# Shaping a minibinder for phage T7 protein 5.3

The target is protein 5.3 from Escherichia phage T7.

Target sequence: MNERHLTGAASEMLVAYKFTKAGYTVYYPMLTQSKEDLVVCKDGKFSKVQVKTATTVQTNTGDAKQVRLGGCGRSEYKDGDFDILAVVVDEDVLIFTWDEVKGKTSMCVGKRNKGIKL

The starting design is a 72-residue minibinder: GPTLEEIQREFARLSARAARRKNMEATFMRNPLTGRPVAIIEIRKPDRNDTFFFEGEFDEVARRVREVLRRN

A model of the two together, with the target as the first chain:
Amino acid sequence: MNERHLTGAASEMLVAYKFTKAGYTVYYPMLTQSKEDLVVCKDGKFSKVQVKTATTVQTNTGDAKQVRLGGCGRSEYKDGDFDILAVVVDEDVLIFTWDEVKGKTSMCVGKRNKGIKL
Amino acid sequence: GPTLEEIQREFARLSARAARRKNMEATFMRNPLTGRPVAIIEIRKPDRNDTFFFEGEFDEVARRVREVLRRN
């Protein structure tokens, strides 16, 4: 229980740090039921951010980094839930737009889905 | 002044009220630098989207949000 909660909290802190260094103002949810993890603002534009921590999965050709975005053949997210997916891979943050990830139930990041390094 | 729980309850009420409108969303955040509430209201219109941003004391932010909800 506590180890996964600490990992998630650390990932959110890293994402907030990277966005701050990139010149964004970062806002945190006030409501316990908020769907987004963060909101970031730069040049008057607000973006809802969902944070995910990539996990290592074993493949026939070695390790890959993966995020889960749904299950049972259904995406967990709907249009409007977020604008940016921020994926933590080790000490890096890769960002993806909603359009790049909508409808997916999982995504291997880094090689096939490179995103933009924040 | 109001407790954090009272603030959160009222913001949750306002968020739910906005969500009953298909074209509107209200998001309530905290500015970590000031500790103050922030409301972001998006209203989708056929030719443009309106975005409202209010930051300040709870009473002022809530008042501003209620005005937007009433007028839209």

The target's site combines strand residues Thr25 to Pro29, Val39, Phe46 and Lys48 with loop residues including Met30, Leu31 and Glu36. The binder's first strand pairs with the backbone of target Tyr28 and Met30, flanked by its first helix and other strands. All structures and binding outcomes here are computed, and none has been checked by measurement.

Changes are always to the binder, and each candidate is built on the running best, initially the starting design.

## 1. Positions 29 and 37

Q: What happens with tryptophan in place of both Met29 (first strand) and Pro37 (second strand)?

A: Predicted binding is reduced. Trp29 keeps methionine's partners and adds target Glu36 and Asp37, while Trp37 rests against target Met30. However, binder Gln8 and Phe11 lose their hold on that methionine, suggesting that the extra bulk disturbs the helix's fit.

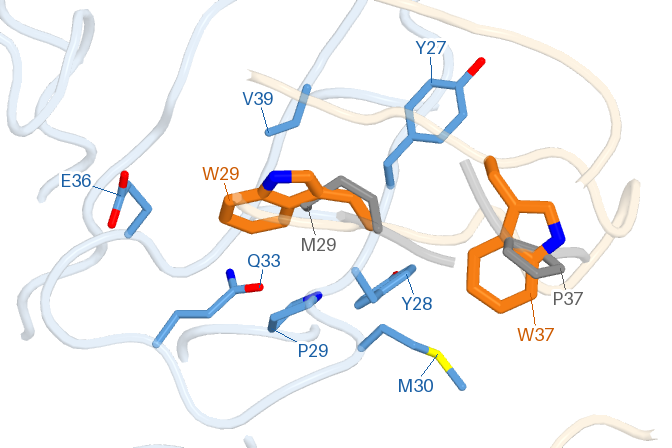
Tryptophan in place of Met29 and Pro37, with old side chains gray, new ones orange, and target residues, including Tyr27 and Met30, blue. In every panel, a dashed line is a polar contact in that particular model; some don't hold up in repeat predictions, and the text doesn't count them.

## 2. Positions 27 and 53

Q: What about isoleucine in place of Thr27 (first strand) and histidine in place of Phe53 (third strand)?

A: The modelled interaction gets weaker. Ile27 gains contact with target Glu36 and Lys48, but His53 loses target Tyr27 while keeping Phe46. A smaller, more polar ring may suit this aromatic patch poorly.

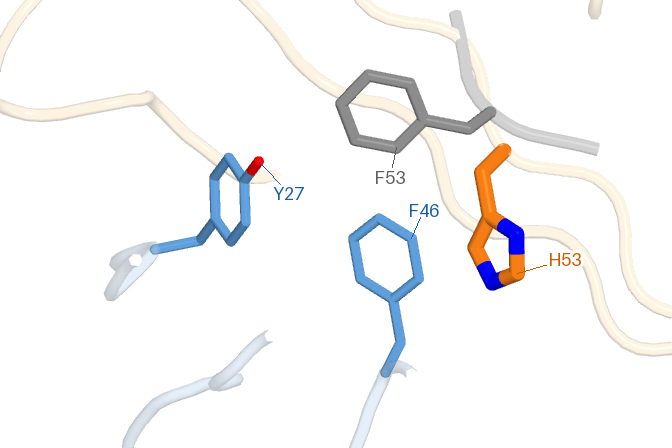
Histidine in place of Phe53, with target Tyr27 and Phe46.

## 3. Positions 28, 29 and 53

Q: Suppose the strands carry tyrosine in place of Phe28, valine in place of Met29 and tryptophan in place of Phe53?

A: Predicted binding is essentially unchanged, so the start stays. Tyr28 keeps the backbone hydrogen bond to target Met30 but leaves Leu31. Val29 gives up target Leu38, and Trp53 target Tyr27, losses that appear tolerable together.

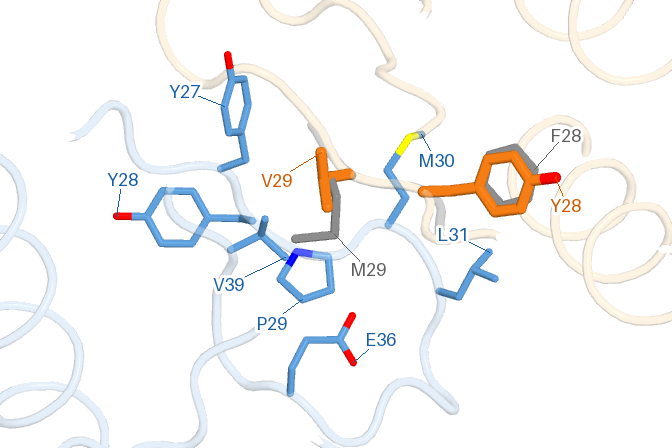
Valine in place of Met29 and tyrosine in place of Phe28, with target Tyr27 through Leu31.

## 4. Positions 32 and 53

Q: How does phenylalanine in place of Pro32, in a loop, fare alongside tryptophan in place of Phe53?

A: The modelled interaction stays about the same, and neither change is kept. Phe32 retains target Tyr28, reaches Ala16 and forms a backbone hydrogen bond with Val26. Trp53 again loses target Tyr27. The added contacts bring no evident net benefit.

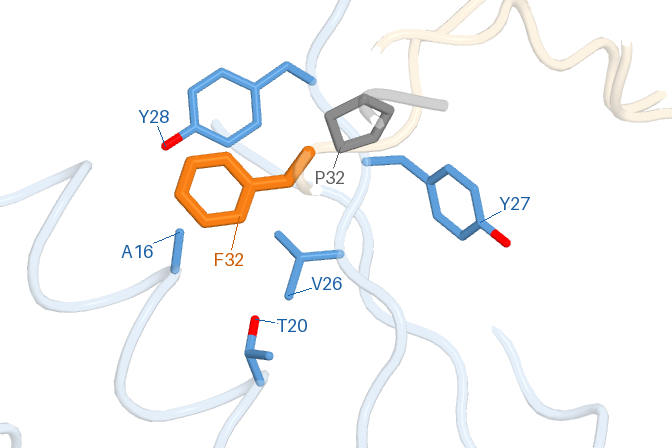
Phenylalanine in place of Pro32, with target Ala16, Val26 and Tyr28.

## 5. Positions 8 and 37

Q: What follows from arginine in place of Gln8, in the first helix, and leucine in place of Pro37?

A: Predicted binding is greatly improved, making this the running best. Arg8 preserves the hydrogen bond to target Met30's backbone, and Leu37 settles against that residue, which proline only grazed. Binder Ile7 joins them. Better hydrophobic cover for the methionine is a plausible cause, though neither change is tested alone.

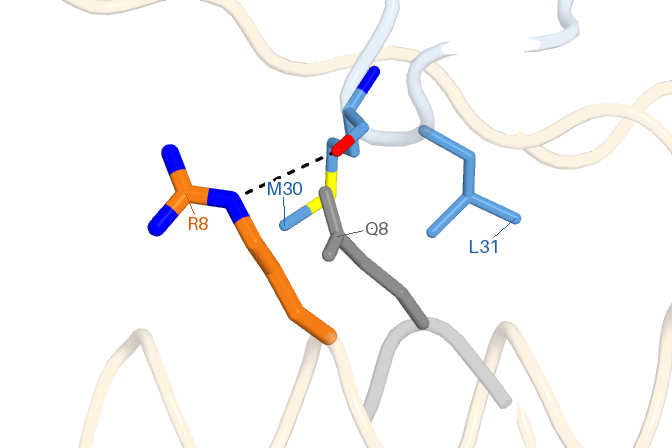
Arginine in place of Gln8, with target Met30 and Leu31.

## 6. Positions 4, 29 and 38

Q: What comes of glutamate in place of Leu4 (first helix) and alanine in place of both Met29 and Val38 (second strand)?

A: Predicted binding holds about level, and the running best stands. Position 4 remains at the fringe of target Met30. Ala29 retains only target Tyr27 and Tyr28, and Ala38 keeps Tyr27 but loses Phe46, so bulk seems dispensable at these positions.

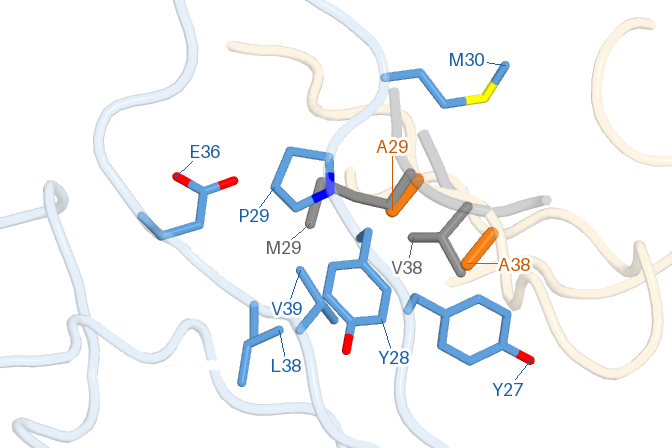
Alanine in place of Met29 and Val38, with target Tyr27, Tyr28 and Val39.

## 7. Positions 8, 12 and 40

Q: What about glutamine in place of Arg8, tyrosine in place of Ala12 (first helix) and tyrosine in place of Ile40 (second strand)?

A: This candidate is predicted to bind far more weakly. Gln8 still bonds to target Met30. Tyr12 meets target Gln33 where alanine brushed Leu31, and Tyr40 trades target Lys48 for Phe46. The binder shifts, perhaps to accommodate the larger rings.

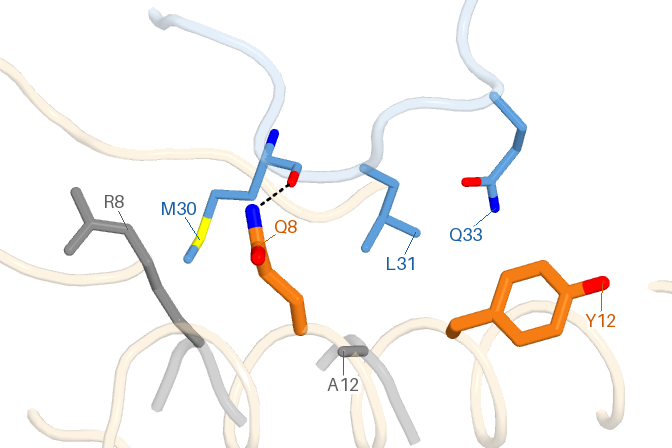
Glutamine in place of Arg8 and tyrosine in place of Ala12, with target Met30, Leu31 and Gln33.

## 8. Positions 27, 29 and 42

Q: How do asparagine in place of Thr27, arginine in place of Met29 and phenylalanine in place of Glu42 (second strand) fare?

A: Predicted binding is sharply reduced, and the binder cannot be placed reliably. Previously, Thr27 hydrogen-bonded to target Glu36, Met29 lay among hydrophobic residues, and Glu42 formed salt bridges with target Lys35 and Lys48. Burying arginine's charge or removing those bridges could be costly.

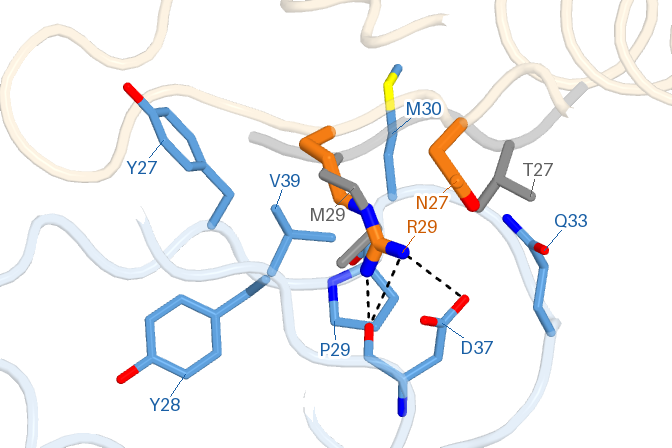
Arginine in place of Met29 and asparagine in place of Thr27, with target Tyr27, Pro29 and Val39.

## 9. Positions 27 and 40

Q: What results from isoleucine in place of Thr27 and leucine in place of Ile40?

A: The modelled interaction gets weaker. Ile27 touches target Pro29, Glu36, Val39 and Lys48 but cannot make threonine's hydrogen bond. Leu40 exchanges target Lys48 for Phe46, and binder Glu25 loses its salt bridge to target Lys35. The new packing may not repay the polar losses.

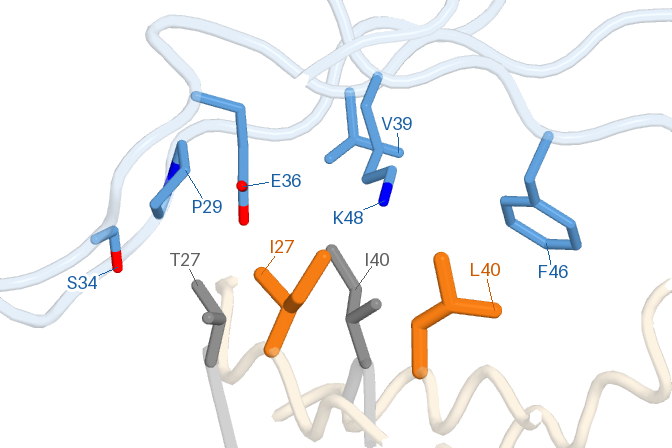
Isoleucine in place of Thr27 and leucine in place of Ile40, with target Glu36, Phe46 and Lys48.

## 10. Positions 28, 29 and 55

Q: What if the binder has leucine in place of Phe28 and valine in place of both Met29 and Glu55 (third strand)?

A: Predicted binding is about unchanged, and nothing carries forward. Leu28 keeps the backbone bond to target Met30 and also leans on it, while binder Leu37 loses that contact. Val29 leaves target Leu38, and Val55 keeps target Phe46 but not Tyr27.

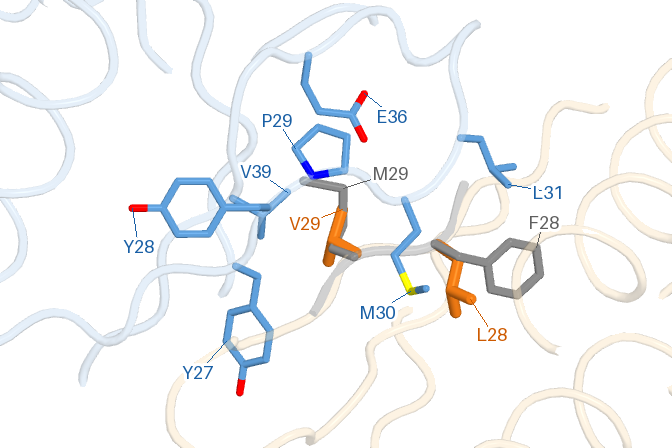
Valine in place of Met29 and leucine in place of Phe28, with target Tyr27, Met30 and Val39.

## 11. Positions 8, 28 and 42

Q: What happens with isoleucine in place of Arg8, tyrosine in place of Phe28 and phenylalanine in place of Glu42?

A: The modelled interaction gets much weaker, leaving the binder's placement uncertain. Isoleucine's side chain cannot hydrogen-bond to target Met30, nor can phenylalanine form salt bridges with the target's lysines. Tyr28 is tolerated in candidate 3, whereas Phe42 also appears in candidate 8, making it a suspect.

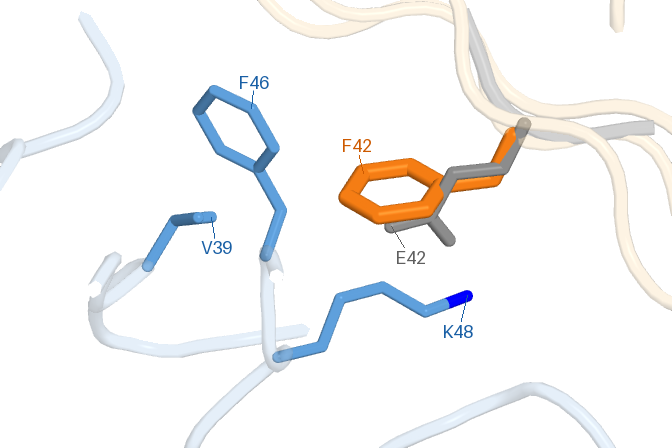
Phenylalanine in place of Glu42, with target Val39, Phe46 and Lys48 and the earlier binder overlaid on this candidate.

## 12. Positions 9, 25 and 53

Q: How about alanine in place of Arg9 (first helix), threonine in place of Glu25 (first strand) and histidine in place of Phe53?

A: Predicted binding is greatly reduced. Position 9 has no lasting target contact either way. Thr25 swaps a salt bridge with target Lys35 for a hydrogen bond to Lys48, and His53 keeps target Phe46 but loses Lys48. Binder Arg8's bond to target Met30 also disappears, so several losses may contribute.

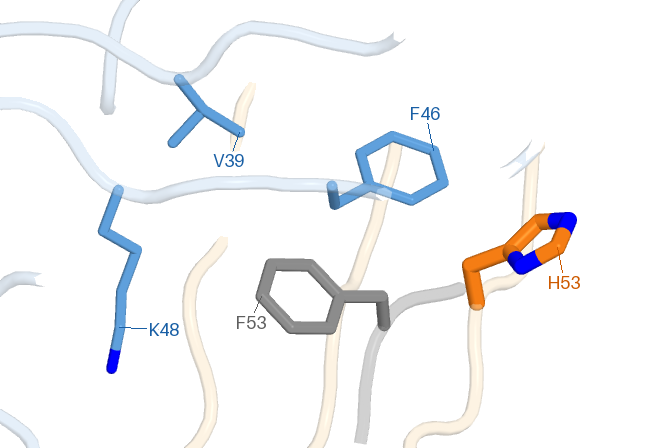
Histidine in place of Phe53, with target Val39, Phe46 and Lys48.

## 13. Positions 27, 32 and 40

Q: What follows from isoleucine in place of Thr27, alanine in place of Pro32 and leucine in place of Ile40?

A: This candidate is predicted to bind more tightly and becomes the running best. Ile27 leaves target Glu36 for Lys48, and Leu40 again meets target Phe46. Only Ala32 separates it from candidate 9, so alanine earns the credit in this setting. Unlike proline, it has a backbone NH to donate, and it hydrogen-bonds with target Val26, probably extending the strand pairing. Phe32 bonds there too in candidate 4 without a net gain, so size or the accompanying changes may matter.

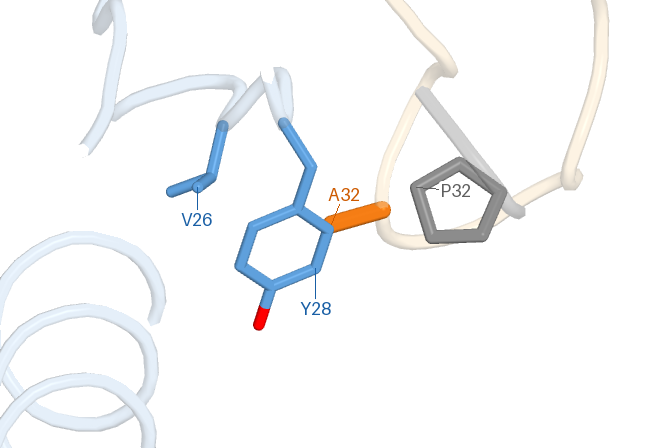
Alanine in place of Pro32, with target Val26 and Tyr28.

## 14. Positions 36 and 38

Q: What do histidine in place of Arg36 and alanine in place of Val38 do in the second strand?

A: The modelled interaction gets stronger, and both changes are kept. Neither residue at position 36 steadily contacts the target, and Ala38 touches target Tyr27 as valine did. Binder Glu55 gains a hydrogen bond to that tyrosine, while binder Met29 loses target Tyr28 and Pro29. These contacts do not clearly explain the gain.

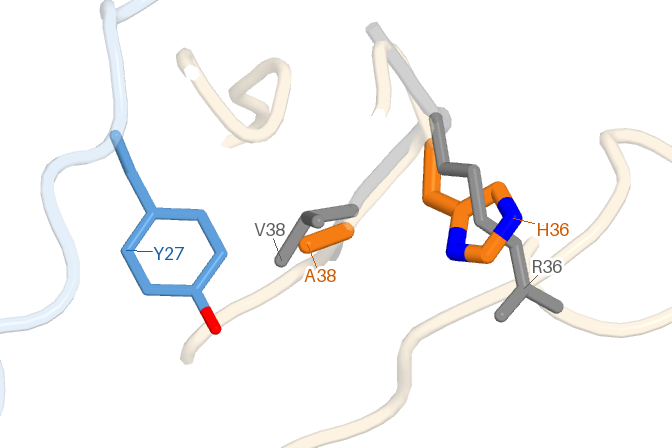
Alanine in place of Val38 and histidine in place of Arg36, with target Tyr27.

## What this target wants

Candidate 14 is the best overall: GPTLEEIRREFARLSARAARRKNMEAIFMRNALTGHLAALIEIRKPDRNDTFFFEGEFDEVARRVREVLRRN

It carries Arg8, Ile27, Ala32, His36, Leu37, Ala38 and Leu40, has a confidently modelled interface, and is predicted to bind far more tightly than the start.

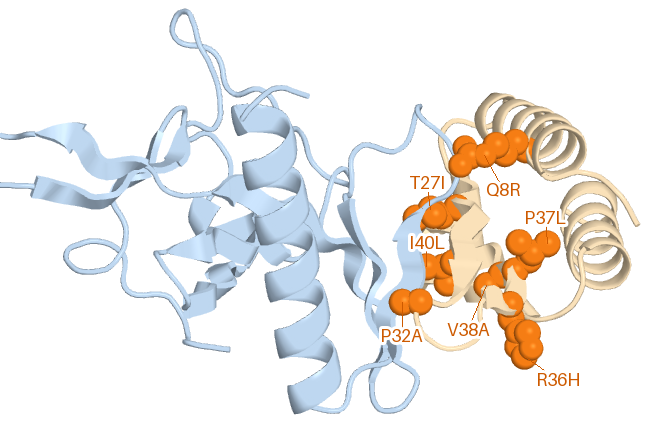
The final complex, with the target pale blue, the binder pale orange and side chains that differ from the start as orange spheres.

The predictions favor backbone pairing from binder positions 28, 30 and 32 to target Met30, Tyr28 and Val26, with alanine preferred over proline at 32. Around target Met30, they favor a hydrogen-bond donor such as binder Arg8 and hydrophobic cover from binder Phe11 and Leu37.

Against target Tyr27 and Phe46, the favored binder presents a small Ala38, hydrophobic Leu40, aromatic Phe53 and hydrogen-bonding Glu55. Binder position 29 accepts methionine, valine or alanine, and glutamates at 25 and 42 seem worth keeping near the target's lysines.

The predictions disfavor binders with tryptophan or arginine at 29, histidine at 53, phenylalanine at 42, or tyrosines at 12 and 40, although each of these appears only alongside other changes.